# Mutating a nanobody against a Cajanus cajan protein

The target is a retrotransposon gag domain-containing protein from Cajanus cajan.

Target sequence: METPLPQGWKPPHLDHYDGTTDPDEHIDLYTTQVNLYTNNDAILCRVFPTSLKGAALNWYTQLPAESINSFSTLVRRFTTQYATSRPHHITLPALASLRQNDDEDKI

Starting nanobody, numbered sequentially along the chain: QLQLVESGGGLVQAGGSMRLSCAASGSISDLLIGWHRQAPGKQRELVAAILDELTLYDDSVKGRFTISRDNTKNTVYLQMNSLKVEDTAVYYCARFIFDGTYGKYWGQGTQVTVSS

Here is the predicted structure of the unmutated complex.
């Protein structure tokens, strides 16, 4: 049974995400707007695709149905998918290469 | 609970055209709705999806199929042109729902048969 939308509900008003900008900022903007009405996990998951476009909406349609059981899981999948769009991002392969070549323990 | 009912299938010769309809029991605004198909012995696959004015297509149907909607009739359409024998399948209309149940509500679908 589908949880009803809250009284006075309006769709989030934000730039739709296409995969090219900071994914963490997108999540913060999205949740801030939806949380004005609700913190319901099922609604957060259900409304999320209205914040997407282009390649990111296509990514959403390709998610396996059994792979998402909560909004936190959806967020983790989303931010992992678009991690290279974060400001000052360093990839795990780049980090691993740095540790092999330098042989210093900086952390 | 929103219900979606498929119609418009039938027999058509290769190269022909057909339009499928997905009638909803309520508003389709802000809902992500997709057409899927399942050929005998194959898994169900997404053909096209629509969210308001945004559309997505599987590569195998780009340029031949057009998904559209009419919010006043709560209906999503799939216009299929230049049909091929490999388009033969049962076509299903469904929402994308990730609400902790992982279920899509599948109807009986509508059979599309393309003869050579």

Every structure and every effect on binding described here is computed, not measured.

## 1. What does I97E/Y102L do in CDR3?

The binder's I97 has no steady target contact, while its Y102 rests on target A65 and E66. The modelled interface deteriorates sharply, and the variant cannot be placed reliably. The new glutamate may repel target E2, but the two mutations cannot be separated here. The starting design remains the current lead.

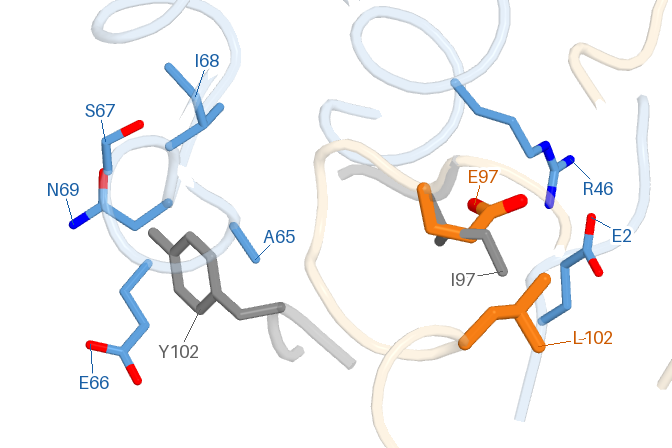
I97E/Y102L laid onto the earlier pose near target E2, A65 and E66, with old side chains gray, new ones orange and target residues blue. These views use one predicted model apiece and draw its polar contacts as dashes; the text follows the consensus of the predictions, so the two can differ.

## 2. How does L31D/Y102L compare?

The same replacement of Y102 now comes with a mutation at L31, a CDR1 residue without a steady partner. The modelled interface improves, making this the current lead.

L102 lies against target Y60, L63 and I68, and forms backbone hydrogen bonds with E66 and I68. The binder's F98 and D99 gain contacts too, while D31 only brings a like charge near target E2. A better-seated CDR3 probably explains the gain, which casts suspicion on I97E in the previous variant.

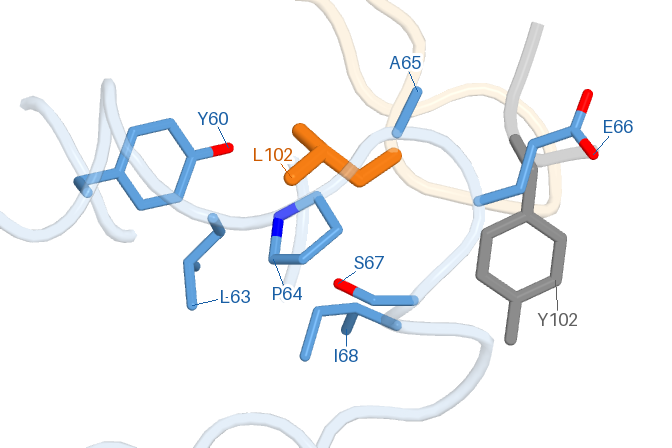
Y102L beside target Y60, L63, E66 and I68.

## 3. What happens with L32M/L56H?

In CDR1, L32 touches target L57 and Y60; in CDR2, L56 touches target G54, L57 and N58. The modelled interface is essentially unchanged, and the current lead stays.

M32 meets target P49 and Y60, H56 meets target K53 and L57, and binder D99 loses a hydrogen bond. Contacts seem to be traded without net benefit.

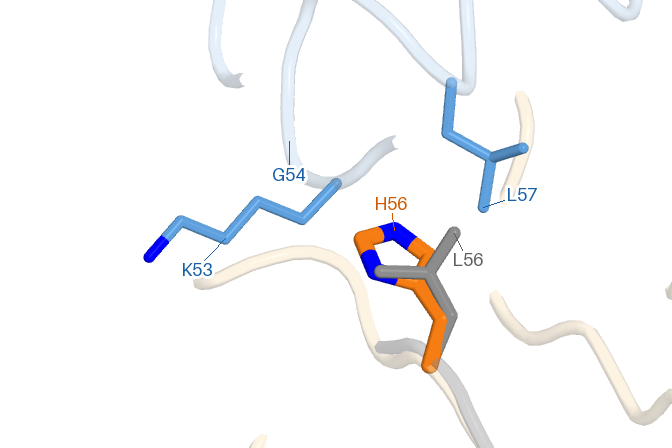
L56H near target K53, G54 and L57, with the old binder laid onto the new pose.

## 4. Where does F98L/D99N take the design?

The binder's F98 sits among target A42, C45, R46, I68 and N69. Its neighbour D99 touches target M1 and E2, hydrogen bonding to the latter's backbone. A large deterioration of the modelled interface follows, with no dependable pose. Leucine may underfill the ring's site, though losing the aspartate could also matter.

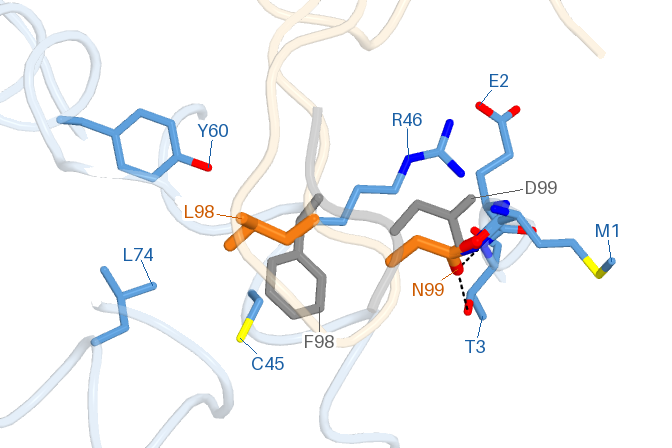
F98L/D99N with target M1, E2, C45 and R46.

## 5. What about L32R/F98V?

Valine replaces the same ring, and arginine replaces the leucine against target L57 and Y60. The modelled interface deteriorates badly, leaving the binder's position uncertain. Both a charge on a hydrophobic patch and a much smaller residue at 98 are plausible causes.

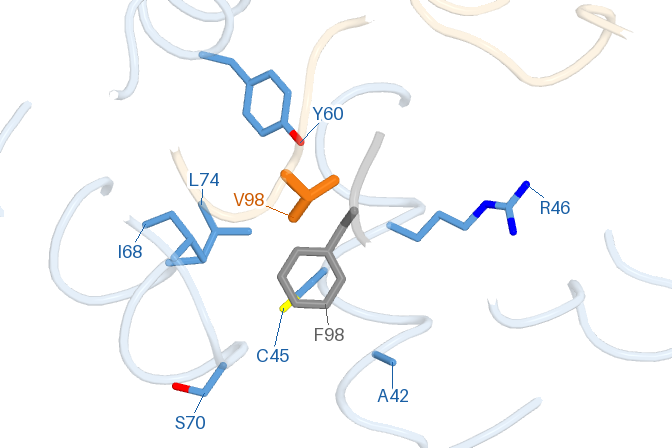
F98V laid onto the earlier pose among target A42, C45, R46 and I68.

## 6. How does CDR2 respond to L51E/L54H?

The binder's L51 covers target P49 and T50, while its L54 only grazes target H16, T50 and L52. The modelled interface deteriorates steeply, and no convincing pose emerges. Burying glutamate where leucine makes a nonpolar contact is a likely cost, although L54H may contribute.

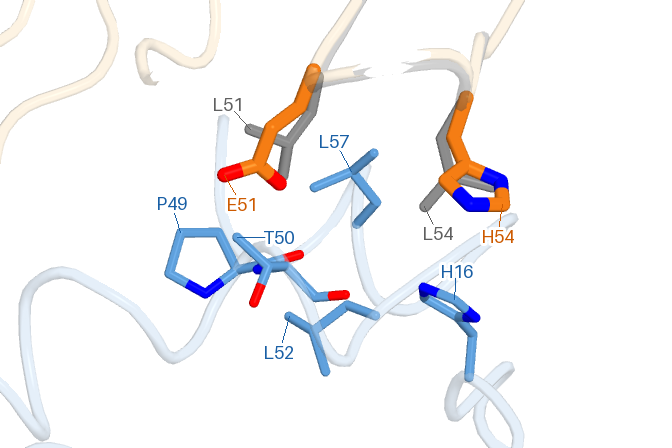
L51E/L54H laid onto the earlier pose by target H16, P49, T50 and L52.

## 7. What comes of L56Y/G103R?

The binder's L56 lies along target G54, L57 and N58, and its G103 has no lasting contact. This pair improves the modelled interface and joins the current lead.

Y56 keeps target G54 and N58, while R103 forms a salt bridge with target E66. The new charge pair is the clearest explanation, though the flat tyrosine ring may also suit the surface over a glycine.

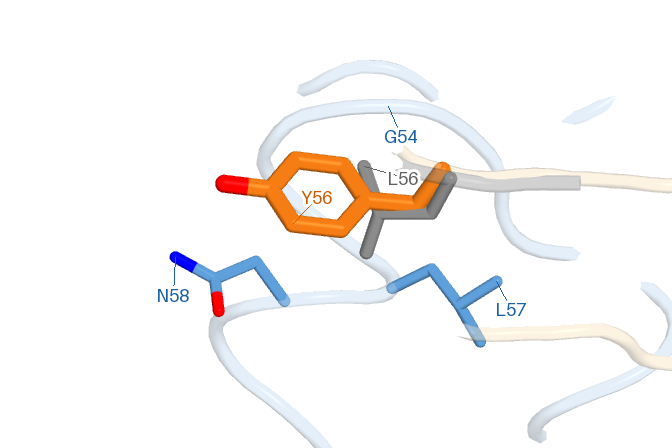
L56Y against target G54, L57 and N58.

## 8. What is the effect of L32M/I97K?

In the current lead, L32 touches target L57, Y60 and T61, and I97 now touches target E2. The modelled interface deteriorates, so the variant is set aside.

M32 exchanges target T61 for P49, and K97 touches target E2 without a salt bridge. Binder D30 also ends up near E2, so repulsion and altered packing may both play a part.

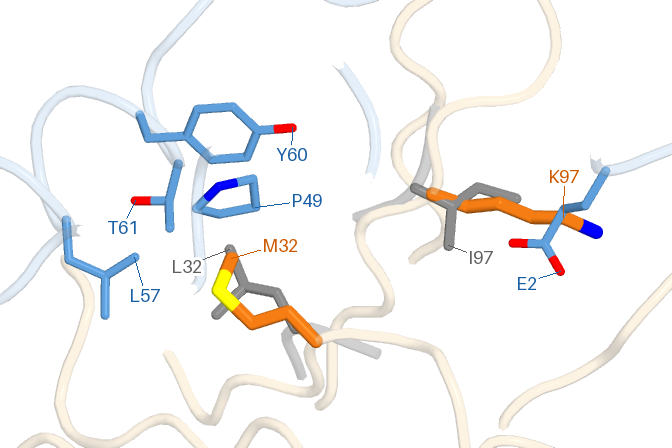
L32M/I97K with target E2, P49, L57, Y60 and T61.

## 9. How does L54S/I97K fare?

The isoleucine beside target E2 again becomes lysine, and binder L54, which rests on target H16, becomes serine. Here the modelled interface improves, and both mutations are carried forward.

S54 hydrogen bonds to the backbone of target L52, and K97 now makes a salt bridge with target E2. Either bond could help, and the lysine's value appears to depend on its context.

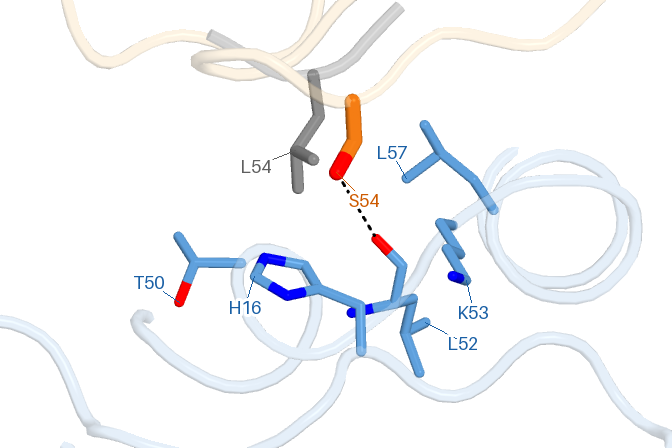
L54S near target H16, T50 and L52.

## 10. What does L32M/K104S change?

L32 still touches target L57, Y60 and T61. The binder's K104 hydrogen bonds to the backbone of target T61 and L63 and leans on A65. The modelled interface deteriorates severely.

M32 keeps the leucine's partners, but S104 loses both hydrogen bonds and merely brushes target A65. Serine is probably too short, although methionine cannot be cleared of blame.

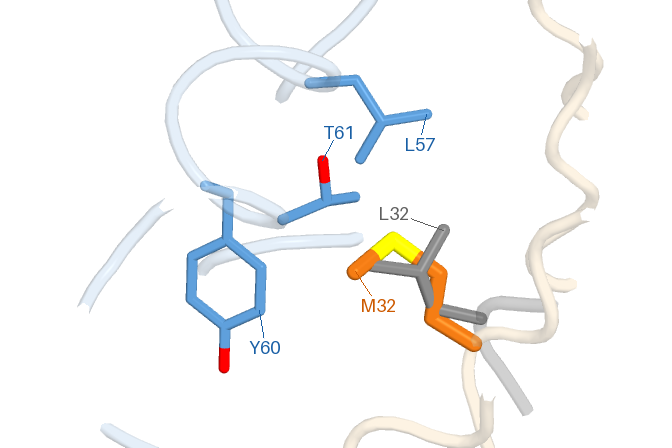
L32M beside target L57, Y60 and T61.

## 11. What follows from D52N/F96R?

The binder's D52 makes glancing contact with target T50, and its F96 presses on target T61. With these mutations the modelled interface deteriorates greatly, and no reliable pose remains. Swapping an aromatic contact for a charge seems the larger disturbance, but neither mutation is tested alone.

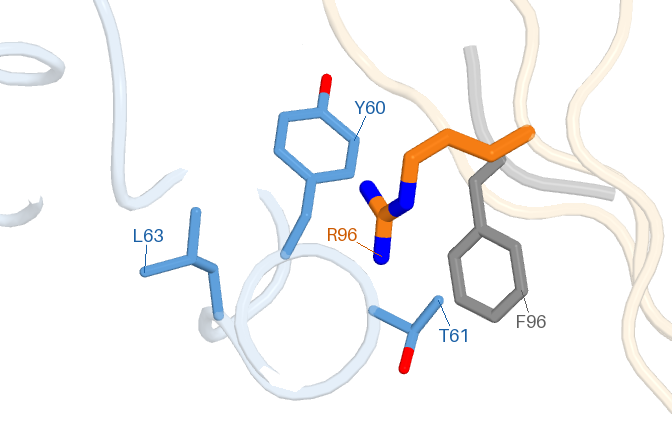
F96R laid onto the earlier pose near target Y60, T61 and L63.

## 12. How does Y56M/T101R play out?

Y56 covers target G54 and N58, while binder T101 touches target E66 and hydrogen bonds to the backbone of I68. The result is a sharp deterioration of the modelled interface.

M56 shifts to target L57. R101 touches target E66 and N69, but loses the hydrogen bond and gains no salt bridge. The binder's framework L46 also leaves target T61. Together, these losses may account for the result.

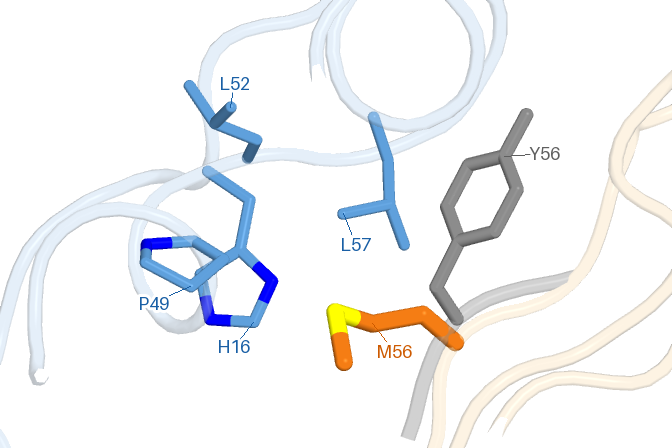
Y56M near target P49, L52 and L57, with the old binder laid onto the new pose.

## 13. What if the mutations are S54F/F98L?

S54 bonds to the backbone of target L52, and F98 nestles among target A42, C45, R46 and I68. The modelled interface deteriorates heavily, without a trustworthy pose. Phenylalanine cannot make serine's side-chain hydrogen bond, but the repeated setbacks when F98 shrinks also implicate that position.

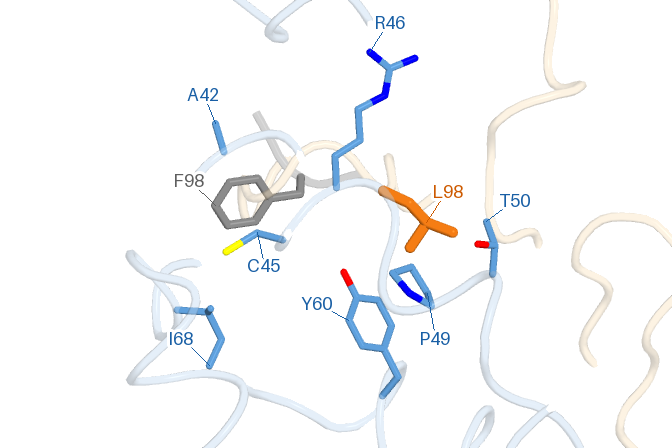
F98L laid onto the earlier pose among target A42, C45, R46 and I68.

## 14. What does D30A/L102Y do?

The binder's D30 has no steady partner. Its L102 touches target Y60 and L63 and pairs with the backbone of E66. The modelled interface improves, and this variant becomes the current lead.

A30 makes no steady contact either. Y102 spreads across target Y60, L63, P64, A65 and I68, hydrogen bonds to the backbone of Y60 and T61, and pairs its own backbone with E66 and I68. Tyrosine probably drives the gain by offering both a ring and a hydroxyl. It touches much less in the starting design, suggesting that the loop now sits differently.

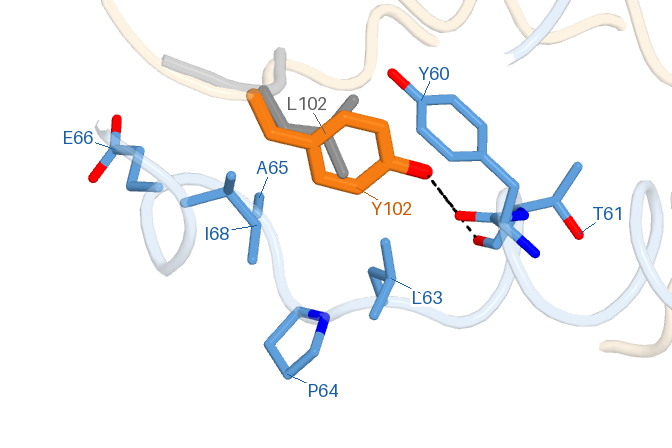
L102Y with target Y60, T61, L63, E66 and I68.

## 15. Where does D31R/D52T leave things?

The binder's D31 now has no consistent contact, and its D52 skims target T50. The modelled interface deteriorates by a wide margin.

R31 forms a salt bridge with target E2 but approaches the positive target R46, and binder K97 loses its own bridge to E2. T52 has no steady contact. Arginine may simply displace an existing charge pair while adding repulsion, though losing D52 could matter too.

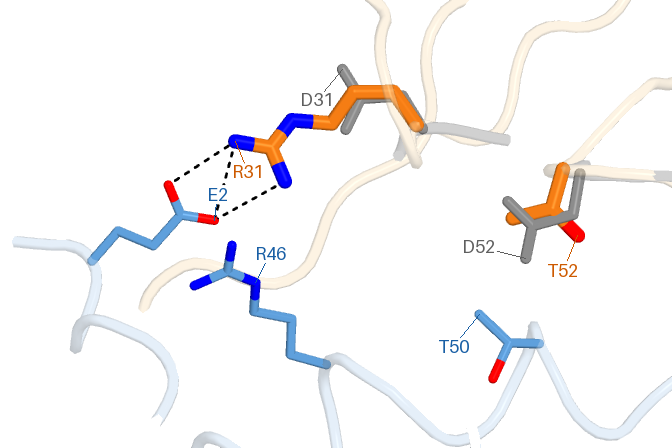
D31R/D52T near target E2, R46 and T50.

## 16. What happens with F98H/Y102W?

F98 touches target A42, C45, I68 and N69, while Y102 holds its network from target Y60 to I68. The modelled interface deteriorates drastically, and the pose becomes uncertain. Histidine may be too polar for one site, or tryptophan too bulky for the other.

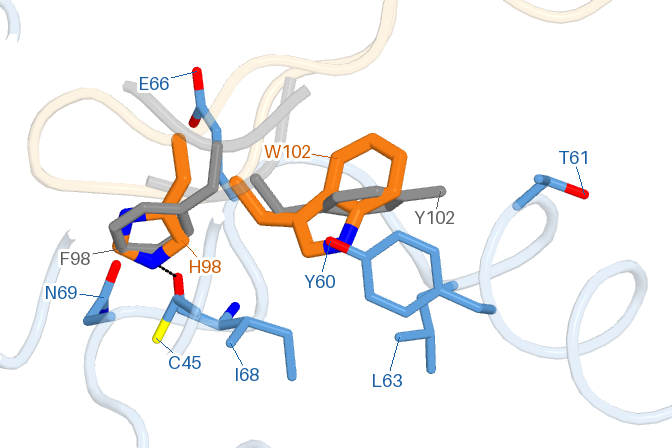
F98H/Y102W with target C45, Y60, L63 and I68.

## What does this target want from a binder?

The best design is variant 14, whose modelled interface improves greatly on the start. It carries D30A/L31D/L54S/L56Y/I97K/G103R, with the original tyrosine restored at 102.

Final sequence: QLQLVESGGGLVQAGGSMRLSCAASGSISADLIGWHRQAPGKQRELVAAILDESTYYDDSVKGRFTISRDNTKNTVYLQMNSLKVEDTAVYYCARFKFDGTYRKYWGQGTQVTVSS

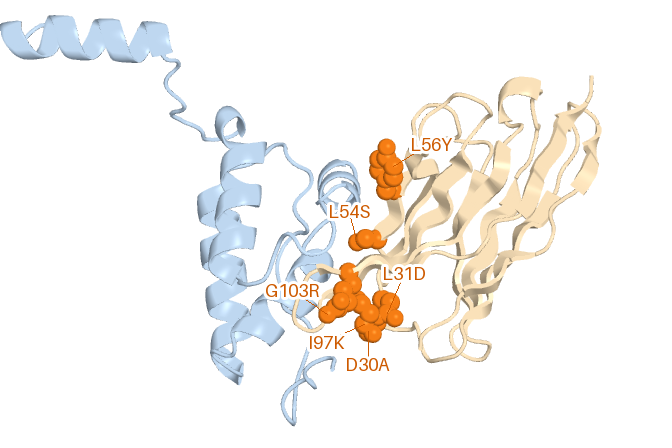
The final complex, with the target pale blue, the binder pale orange and side chains that differ from the start as orange spheres.

The predictions favor an interface built around CDR3, with phenylalanine at 98 against target A42, C45 and I68, and tyrosine at 102 along the stretch from target Y60 to I68. Around these rings, they favor positive K97 and R103 facing target E2 and E66, and T101, K104 and CDR2's S54 bonding to the target's backbone. Binder L32, L46, L51, Y56 and F96 supply nonpolar or aromatic cover between target P49 and T61.

Because mutations come in pairs, individual preferences remain inferences. With that caveat, the predictions favor keeping F98, avoiding charge at binder positions 32, 51 and 96, leaving K104 long, and adding no rival to K97 for target E2.